The target is a bacterial cupin type-2 domain-containing protein, possibly one domain of a longer chain. Its site spans strand residues Gly38, Ala39, Ile40, Glu60, Lys67 and Val87 to Leu89, along with loop residues Asn15, Glu36, Gln37, Pro42, Met43 and Met83.

Target sequence: MFIFHKETTLEDLGNGVTRRILAHDGKMMAVEVNFEQGAIGPMHNHPHEQLTYVLSGEFEFTIGEEKHVVRAGDTLYKRPNIMHGCVCLKPGTLLDTFTPVREDFLKA

The binder is a nanobody, numbered sequentially along its chain rather than by an antibody scheme.

Starting sequence: DVQLQESGGGLVQAGGSLRLSCAASGSDSKIYHMGWWRQAPGKEREFVARIDSSGDTFLADSVKGRFTISIDSAENTLALQMNRLKPEDTAVYYCFADAGELYWGQGTQVTVSS

The predicted pose of the binder on its target:
């Protein structure tokens, strides 16, 4: 399966955050998330295991009790149901990958 | 649901100071972050400042050194101290809170005259 970026839909999530659902099949899903300065990924959890790769920009991430600033090339691992969130310090893009698929992103 | 009410806006001359307040009510949910965004006429809204539950702050470059953000955790009251105000700080200032979902106040007008 090939997913070409120009064929994906840019979805405005509000509050300085946009998203593109990328490739998803079987147990895996890839999602692009773009942030303006100060935009927040709210603190939340979900049963999905998640890897995040920072494509560009600078973010302060909280994962459980840990807080770190991350930049392009850094990766983050979020175990199932761990509380996590972020604040965008410099505008940038995250590649979020999930297992299993975030079915809640595919509604509507 | 978290309900947010801003106060303290008004008219001030350039170089002056204002203190905005934001009262939070209506929720047992943990608040992870609180802060301020602003929107000037004809512009997209922009980030101003954020404080988290441990007291760590982050301010936009345009306000660093002039604005200070703080929270009184006993009263769930957010404050934005704005010093050395400039005409470009003129905007509606919106309080926000992250309690697993983002909540917003109705906004308070700040007008800085030259």
């Amino acid at each position: 399966m090939f997913i070409f970026h120009k064929e994906t839909t840019l979805e405005d999530l509000g509050n300085g955050v946009t998203r593109r659902i990328l490739a998803h099949d079987g147990k895996m899903m890839a999602v692009e998330v773009n942030f303006e300065q100060g935009a927040i990924g709210p603190m939340h959890n979900h049963p999905h295991e998640q890897l995040t790769y920072v494509l560009s920009g600078e973010f302060e991430f909280t994962i459980g009790e840990e807080k770190h600033v991350v930049r392009a090339g850094d990766t983050l691992y979020k175990r199932p149901n761990i509380m996590h969130g972020c604040v965008c310090l410099k505008p940038g893009t995250l590649l979020d990958t999930f297992t299993p698929v975030r079915e809640d992103f595919l509604k509507a | 649901d978290v309900q947010l009410q801003e106060s303290g806006g008004g008219l001030v001359q350039a170089g002056g100071s204002l203190r905005l307040s934001c009262a939070a009510s209506g929720s047992d949910s943990k608040i992870y972050h609180m802060g301020w965004w602003r929107q000037a006429p004809g512009k997209e809204r922009e980030f101003v400042a954020r404080i988290d539950s441990s007291g760590d702050t982050f301010l936009a470059d345009s306000v660093k050194g002039r604005f200070t953000i703080s929270i009184d955790s006993a009263e769930n009251t957010l404050a934005l101290q704005m010093n050395r105000l400039k005409p470009e700080d003129t905007a509606v200032y919106y309080c926000f809170a992250d309690a697993g979902e983002l909540y917003w106040g109705q906004g308070t007008q700040v007008t800085v005259s030259s």

Every structure and binding outcome here is computed, and nothing has been measured. Each candidate is made from the running best, initially the starting design, and compared with it.

What happens when the binder takes Asp52 to Thr and Phe58 to Gly in CDR2, with Gly100 to Gln in CDR3? Predicted affinity is much lower, and no reliable pose emerges. Asp52 forms a salt bridge with target Lys67, Phe58 rests against Gln37 and Leu89, and Gly100 grazes Pro42 and Met43. Losing a charge, losing a ring or adding bulk could each be responsible.

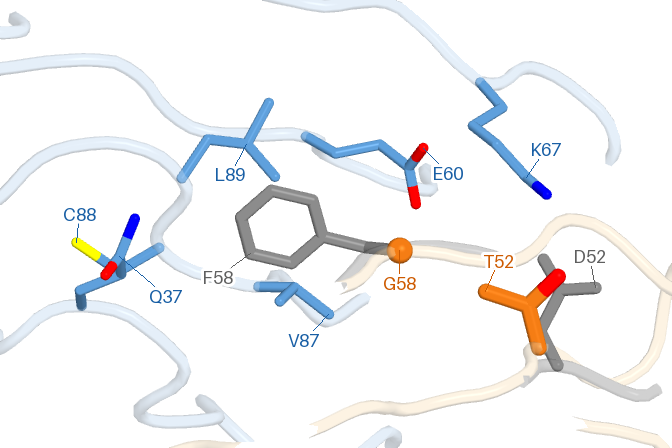
Asp52 to Thr and Phe58 to Gly, overlaid on the earlier pose near target Gln37, Lys67 and Leu89, with old side chains gray, new ones orange and target residues blue. The close-ups each come from a single predicted structure, whose polar contacts are dashed; some don't hold up in repeat predictions, and the text doesn't count them.

How does the binder fare with Tyr32 to Phe in CDR1, plus Arg50 to Gln and Asp52 to Arg in CDR2? The modelled interaction gets far weaker, leaving the pose uncertain. Originally Tyr32 touches target Met43, Arg50 pairs with Glu60, and Asp52 pairs with Lys67. Removing both charge pairs is a plausible cause, though no mutation is tested separately.

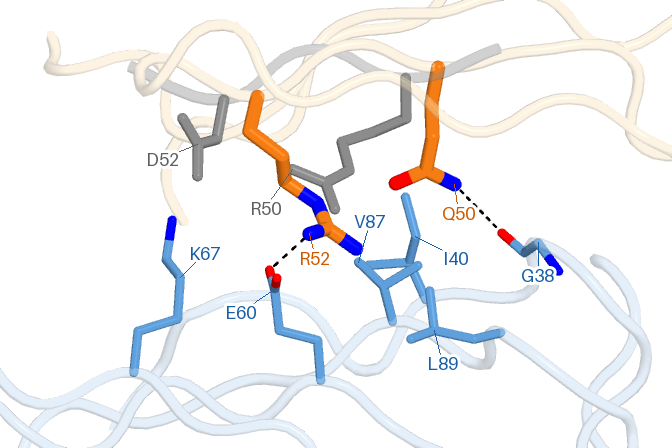
Asp52 to Arg and Arg50 to Gln, shown with target residues including Glu60 and Lys67.

What does Leu102 to Met do in CDR3? It is expected to help, and this candidate becomes the running best. Leucine contacts target Asn15, Ile40 and Pro42. Methionine keeps the latter two, while binder His33 gains contact with Ile40. The flexible, unbranched side chain may let the binder settle more closely around that hydrophobic residue.

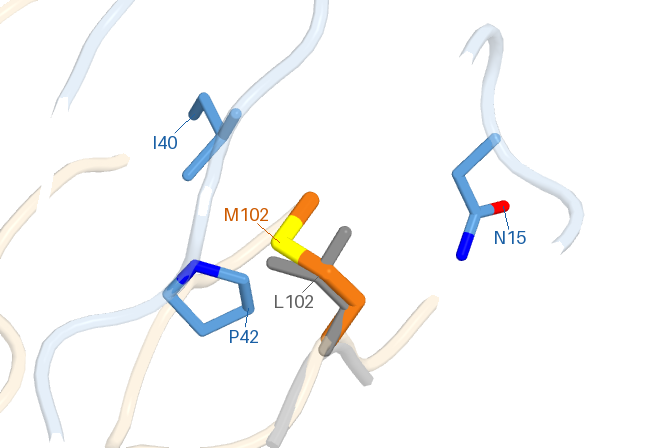
Leu102 to Met beside target Asn15, Ile40 and Pro42.

What is the effect of Ser54 to Arg in CDR2? Predicted affinity is about the same, so serine stays. Serine only brushes target Lys67. Arginine makes a hydrogen bond to the backbone of Glu65 but also brings its positive charge near Lys67, and the two effects may cancel.

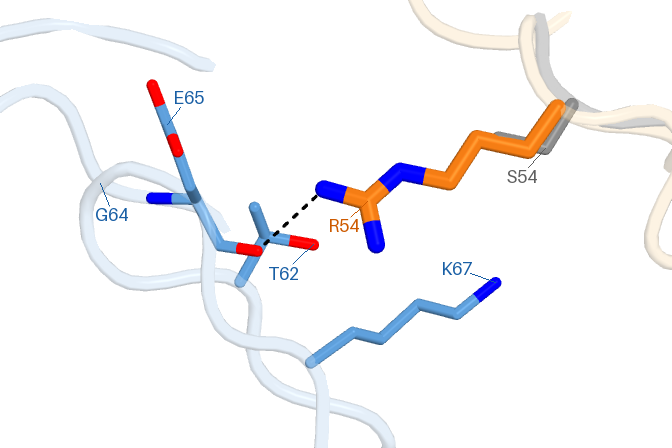
Ser54 to Arg with target Thr62, Gly64, Glu65 and Lys67.

What follows from Asp98 to Trp in CDR3? This mutation is expected to hurt badly, and the complex cannot be modelled with confidence. Aspartate lies against target Ile40 and Pro42 and hydrogen-bonds to the backbone of Met43. A large indole probably cannot fit that space or reproduce the bond.

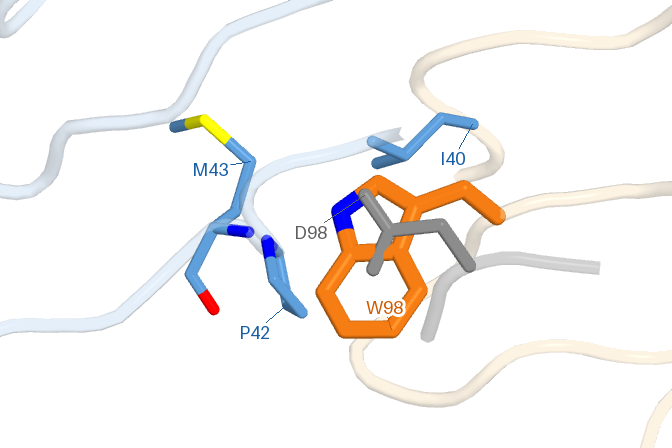
Asp98 to Trp next to target Ile40, Pro42 and Met43.

How do Met34 to Arg in CDR1, Ser54 to Arg in CDR2 and Glu101 to Lys in CDR3 work together? The modelled interaction gets stronger, and all three are carried forward. Position 34 has no consistent target contact before or after, position 101 still only skims target Pro42, and Arg54 sits near the like charge of Lys67. The binder becomes more positive, but these contacts explain no gain, and no single mutation can be credited.

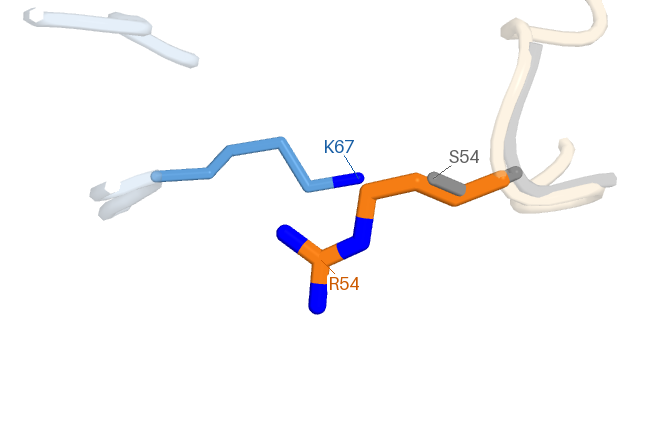
Ser54 to Arg near target Lys67.

What comes of Phe96 to Leu in CDR3? Predicted affinity is lower, so phenylalanine stays. Its ring presses against target Ile40, which the smaller leucine hardly reaches. Framework Trp37 picks up contact with target Ala39, but this apparently does not replace the lost hydrophobic packing.

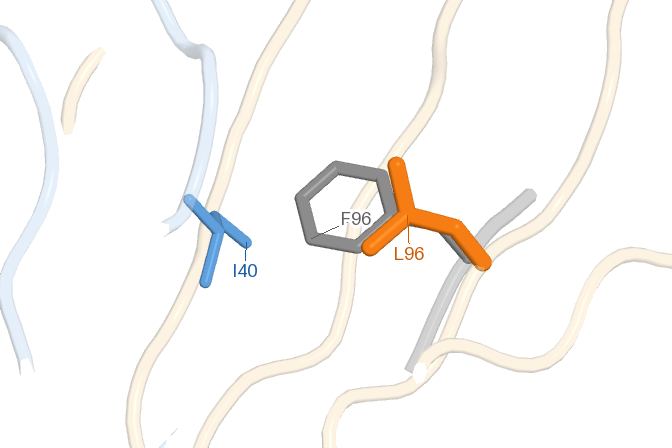
Phe96 to Leu beside target Ile40.

How does His33 to Tyr in CDR1 affect binding? The modelled interaction gets much weaker, with no dependable pose. Histidine nestles against target Ile40 and Val87. Tyrosine is also aromatic, but its larger ring and projecting hydroxyl may need more room than these neighbors allow.

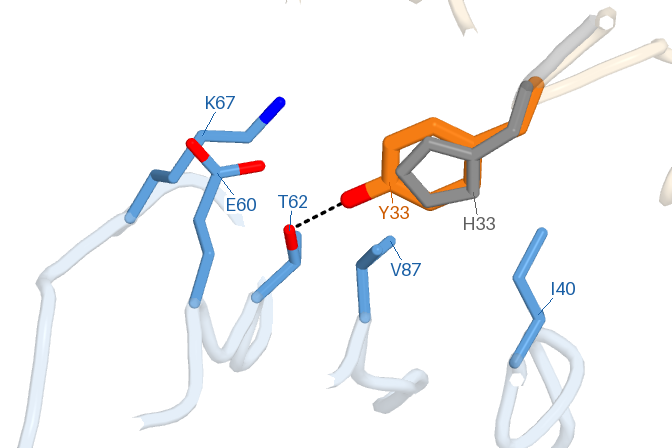
His33 to Tyr among target Ile40, Glu60, Thr62, Lys67 and Val87.

What happens with Asp98 to Glu in CDR3? Predicted affinity is much higher, making this the running best. Like aspartate, glutamate touches target Ile40 and Pro42 and hydrogen-bonds to the Met43 backbone, while binder Met102 loses contact with Pro42. The contacts alone do not explain the gain, although one extra methylene might let the carboxylate reach its partner with less strain.

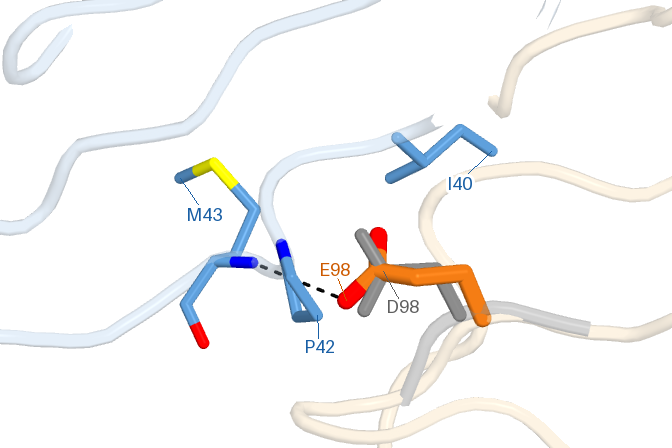
Asp98 to Glu with target Ile40, Pro42 and Met43.

What does Met102 to Tyr do in CDR3? It is expected to hurt considerably, and methionine stays. In the running best, Met102 contacts target Asn15 and Ile40. Tyrosine keeps both and adds a hydrogen bond to the Ile40 backbone, so the contacts do not account for the loss. The rigid ring may fit less comfortably, and an extra hydrogen bond is no guarantee of improvement.

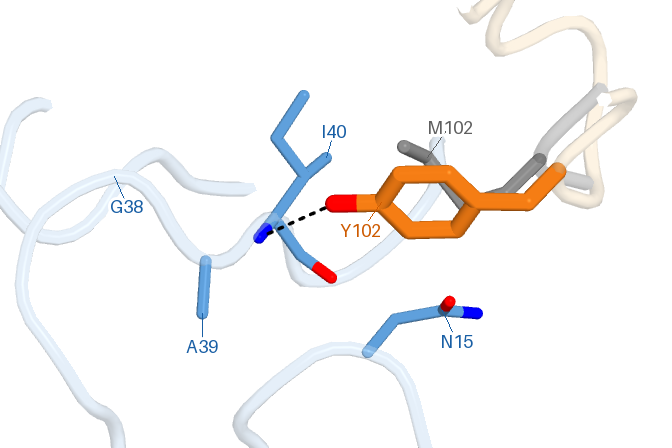
Met102 to Tyr near target Asn15, Gly38, Ala39 and Ile40.

What results from combining His33 to Tyr in CDR1, Arg54 to Asp in CDR2 and Met102 to Leu in CDR3? Predicted affinity is far lower, and the binder's placement becomes uncertain. Beforehand, His33 touches target Ile40 and Val87, Arg54 lies along Lys67, and Met102 meets Asn15 and Ile40. Tyr33 has already had a similar effect alone and may suffice here, masking any attraction between Asp54 and Lys67.

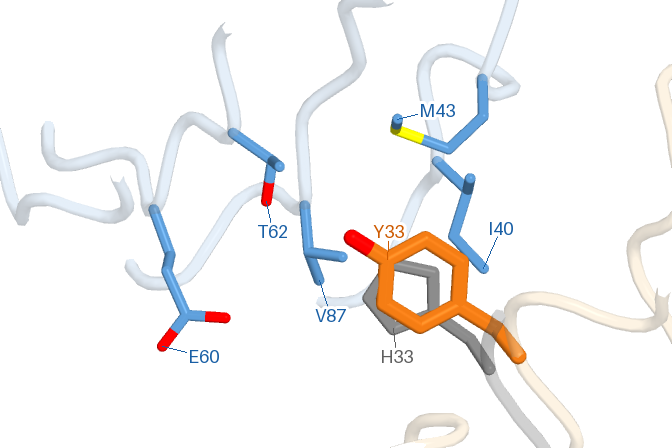
His33 to Tyr with target residues including Ile40 and Val87.

How does the binder respond to Arg50 to Ala and Phe58 to His in CDR2, with Gly100 to Ala in CDR3? Together they are expected to hurt greatly, and no trustworthy pose is found. Ala50 cannot keep the salt bridge to target Glu60, and His58 offers a smaller, more polar ring where phenylalanine meets Gln37 and Leu89. Ala100 adds a methyl group where glycine skirts Pro42 and Met43. Their separate effects remain unknown.

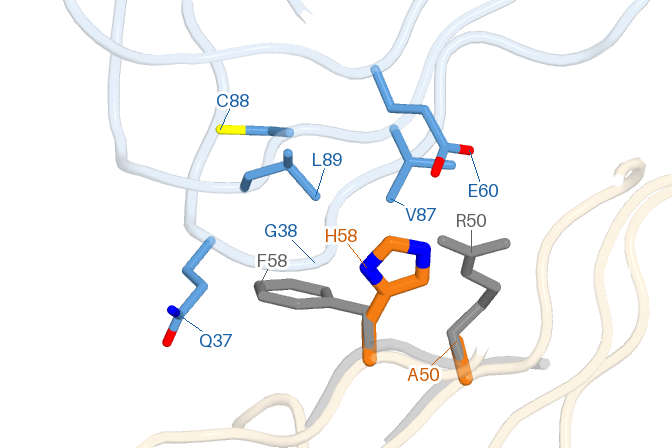
Phe58 to His and Arg50 to Ala, superimposed on the earlier pose near target Gln37, Glu60 and Leu89.

What about Gly100 to Ser alone in CDR3? The modelled interaction gets much weaker, so glycine is retained. Its light touch on target Pro42 and Met43 gives way to no lasting contact. Binder Met102 also loses target Asn15, while Trp37 gains Ala39. Glycine may permit a loop shape that other residues disfavor, which could also contribute to the losses in the candidates carrying Gln100 and Ala100.

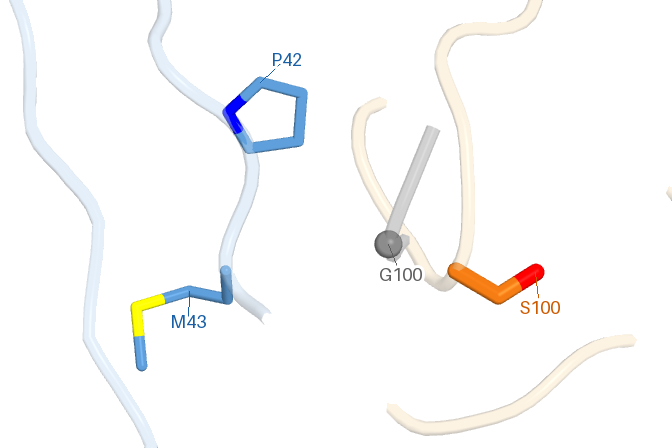
Gly100 to Ser near target Pro42 and Met43.

What is the effect of Glu98 to Leu in CDR3? Predicted affinity is much lower, and the pose is unresolved. Leucine might suit target Ile40 and Pro42, which glutamate touches, but its side chain cannot hydrogen-bond to the Met43 backbone. This suggests that hydrophobic contact alone is insufficient here.

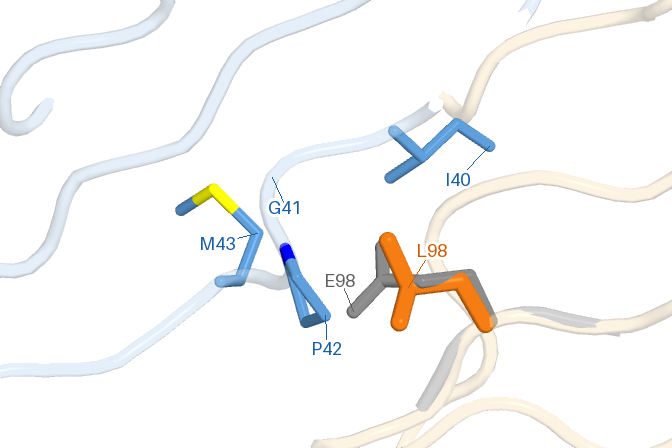
Glu98 to Leu, overlaid on the earlier pose beside target Ile40, Gly41, Pro42 and Met43.

How does Glu98 to Tyr in CDR3 compare with the running best? It is expected to hurt severely, with no convincing pose. Tyrosine can form hydrogen bonds, but its ring probably holds the hydroxyl poorly for the target's Met43 backbone and may crowd Ile40 and Pro42. Of the residues tried here, only the two acids support a well-defined complex.

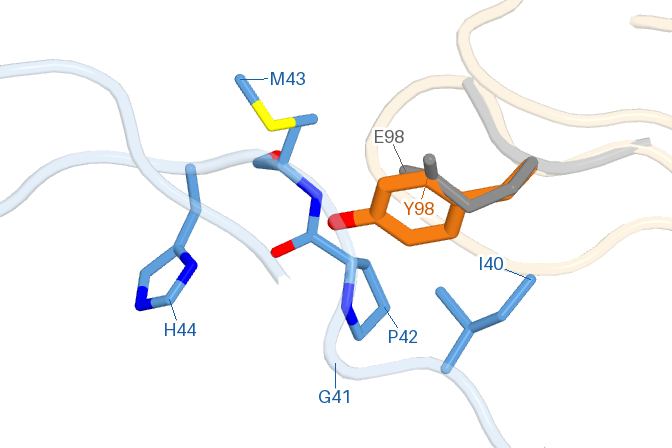
Glu98 to Tyr, superimposed on the earlier pose alongside target Ile40 through His44.

What does Arg54 to Asn do in CDR2? The modelled interaction is essentially unchanged, and arginine stays. Arginine lies against target Lys67 despite their like charges, whereas asparagine scarcely touches it. Lost packing may offset relieved repulsion, or this position may simply contribute little.

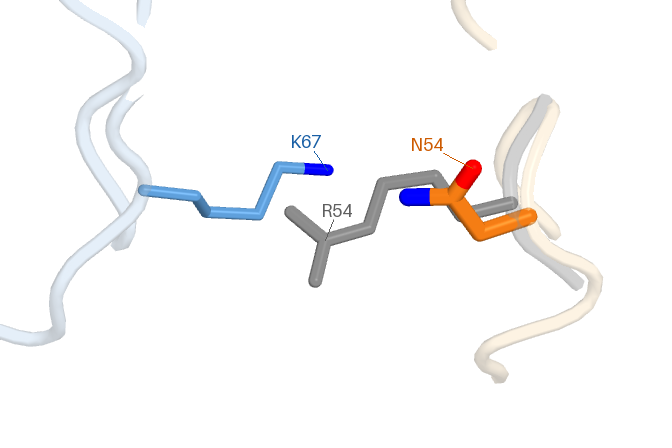
Arg54 to Asn near target Lys67.

The best design overall carries Met34 to Arg, Ser54 to Arg, Asp98 to Glu, Glu101 to Lys and Leu102 to Met. Its predicted affinity is much higher than that of the starting design, and its interface is modelled with confidence.

Final sequence: DVQLQESGGGLVQAGGSLRLSCAASGSDSKIYHRGWWRQAPGKEREFVARIDSRGDTFLADSVKGRFTISIDSAENTLALQMNRLKPEDTAVYYCFAEAGKMYWGQGTQVTVSS

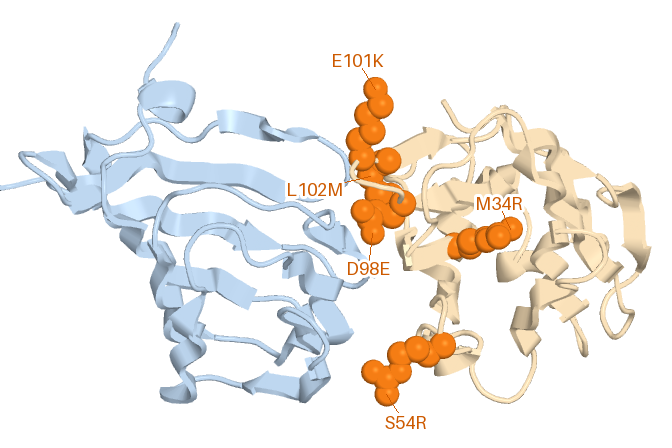
The whole final complex, with the target pale blue, the binder pale orange and side chains that differ from the start as orange spheres.

The predictions favor a binder that surrounds target Ile40 with well-fitted side chains: histidine at 33, an aromatic phenylalanine at 96 and a flexible methionine at 102. They favor an acid at 98, preferably glutamate, to bond with the Met43 backbone, and glycine at 100.

Around this core, the modelled interface pairs binder Arg50 with target Glu60, and Asp52 and Asp56 with Lys67. Binder Tyr32 covers Met43, Phe58 covers Gln37 and Leu89, and framework Trp37, Phe47 and Trp104 meet Gly38, Gln37 and Asn15, respectively. These are reasonable to preserve, though none is tested alone. Position 54 tolerates serine, arginine or asparagine, while Arg34 and Lys101 are supported only as part of a group.

The predictions argue against tyrosine at 33 or 102, leucine at 96, aromatic or purely hydrophobic residues at 98, and even a small side chain at 100.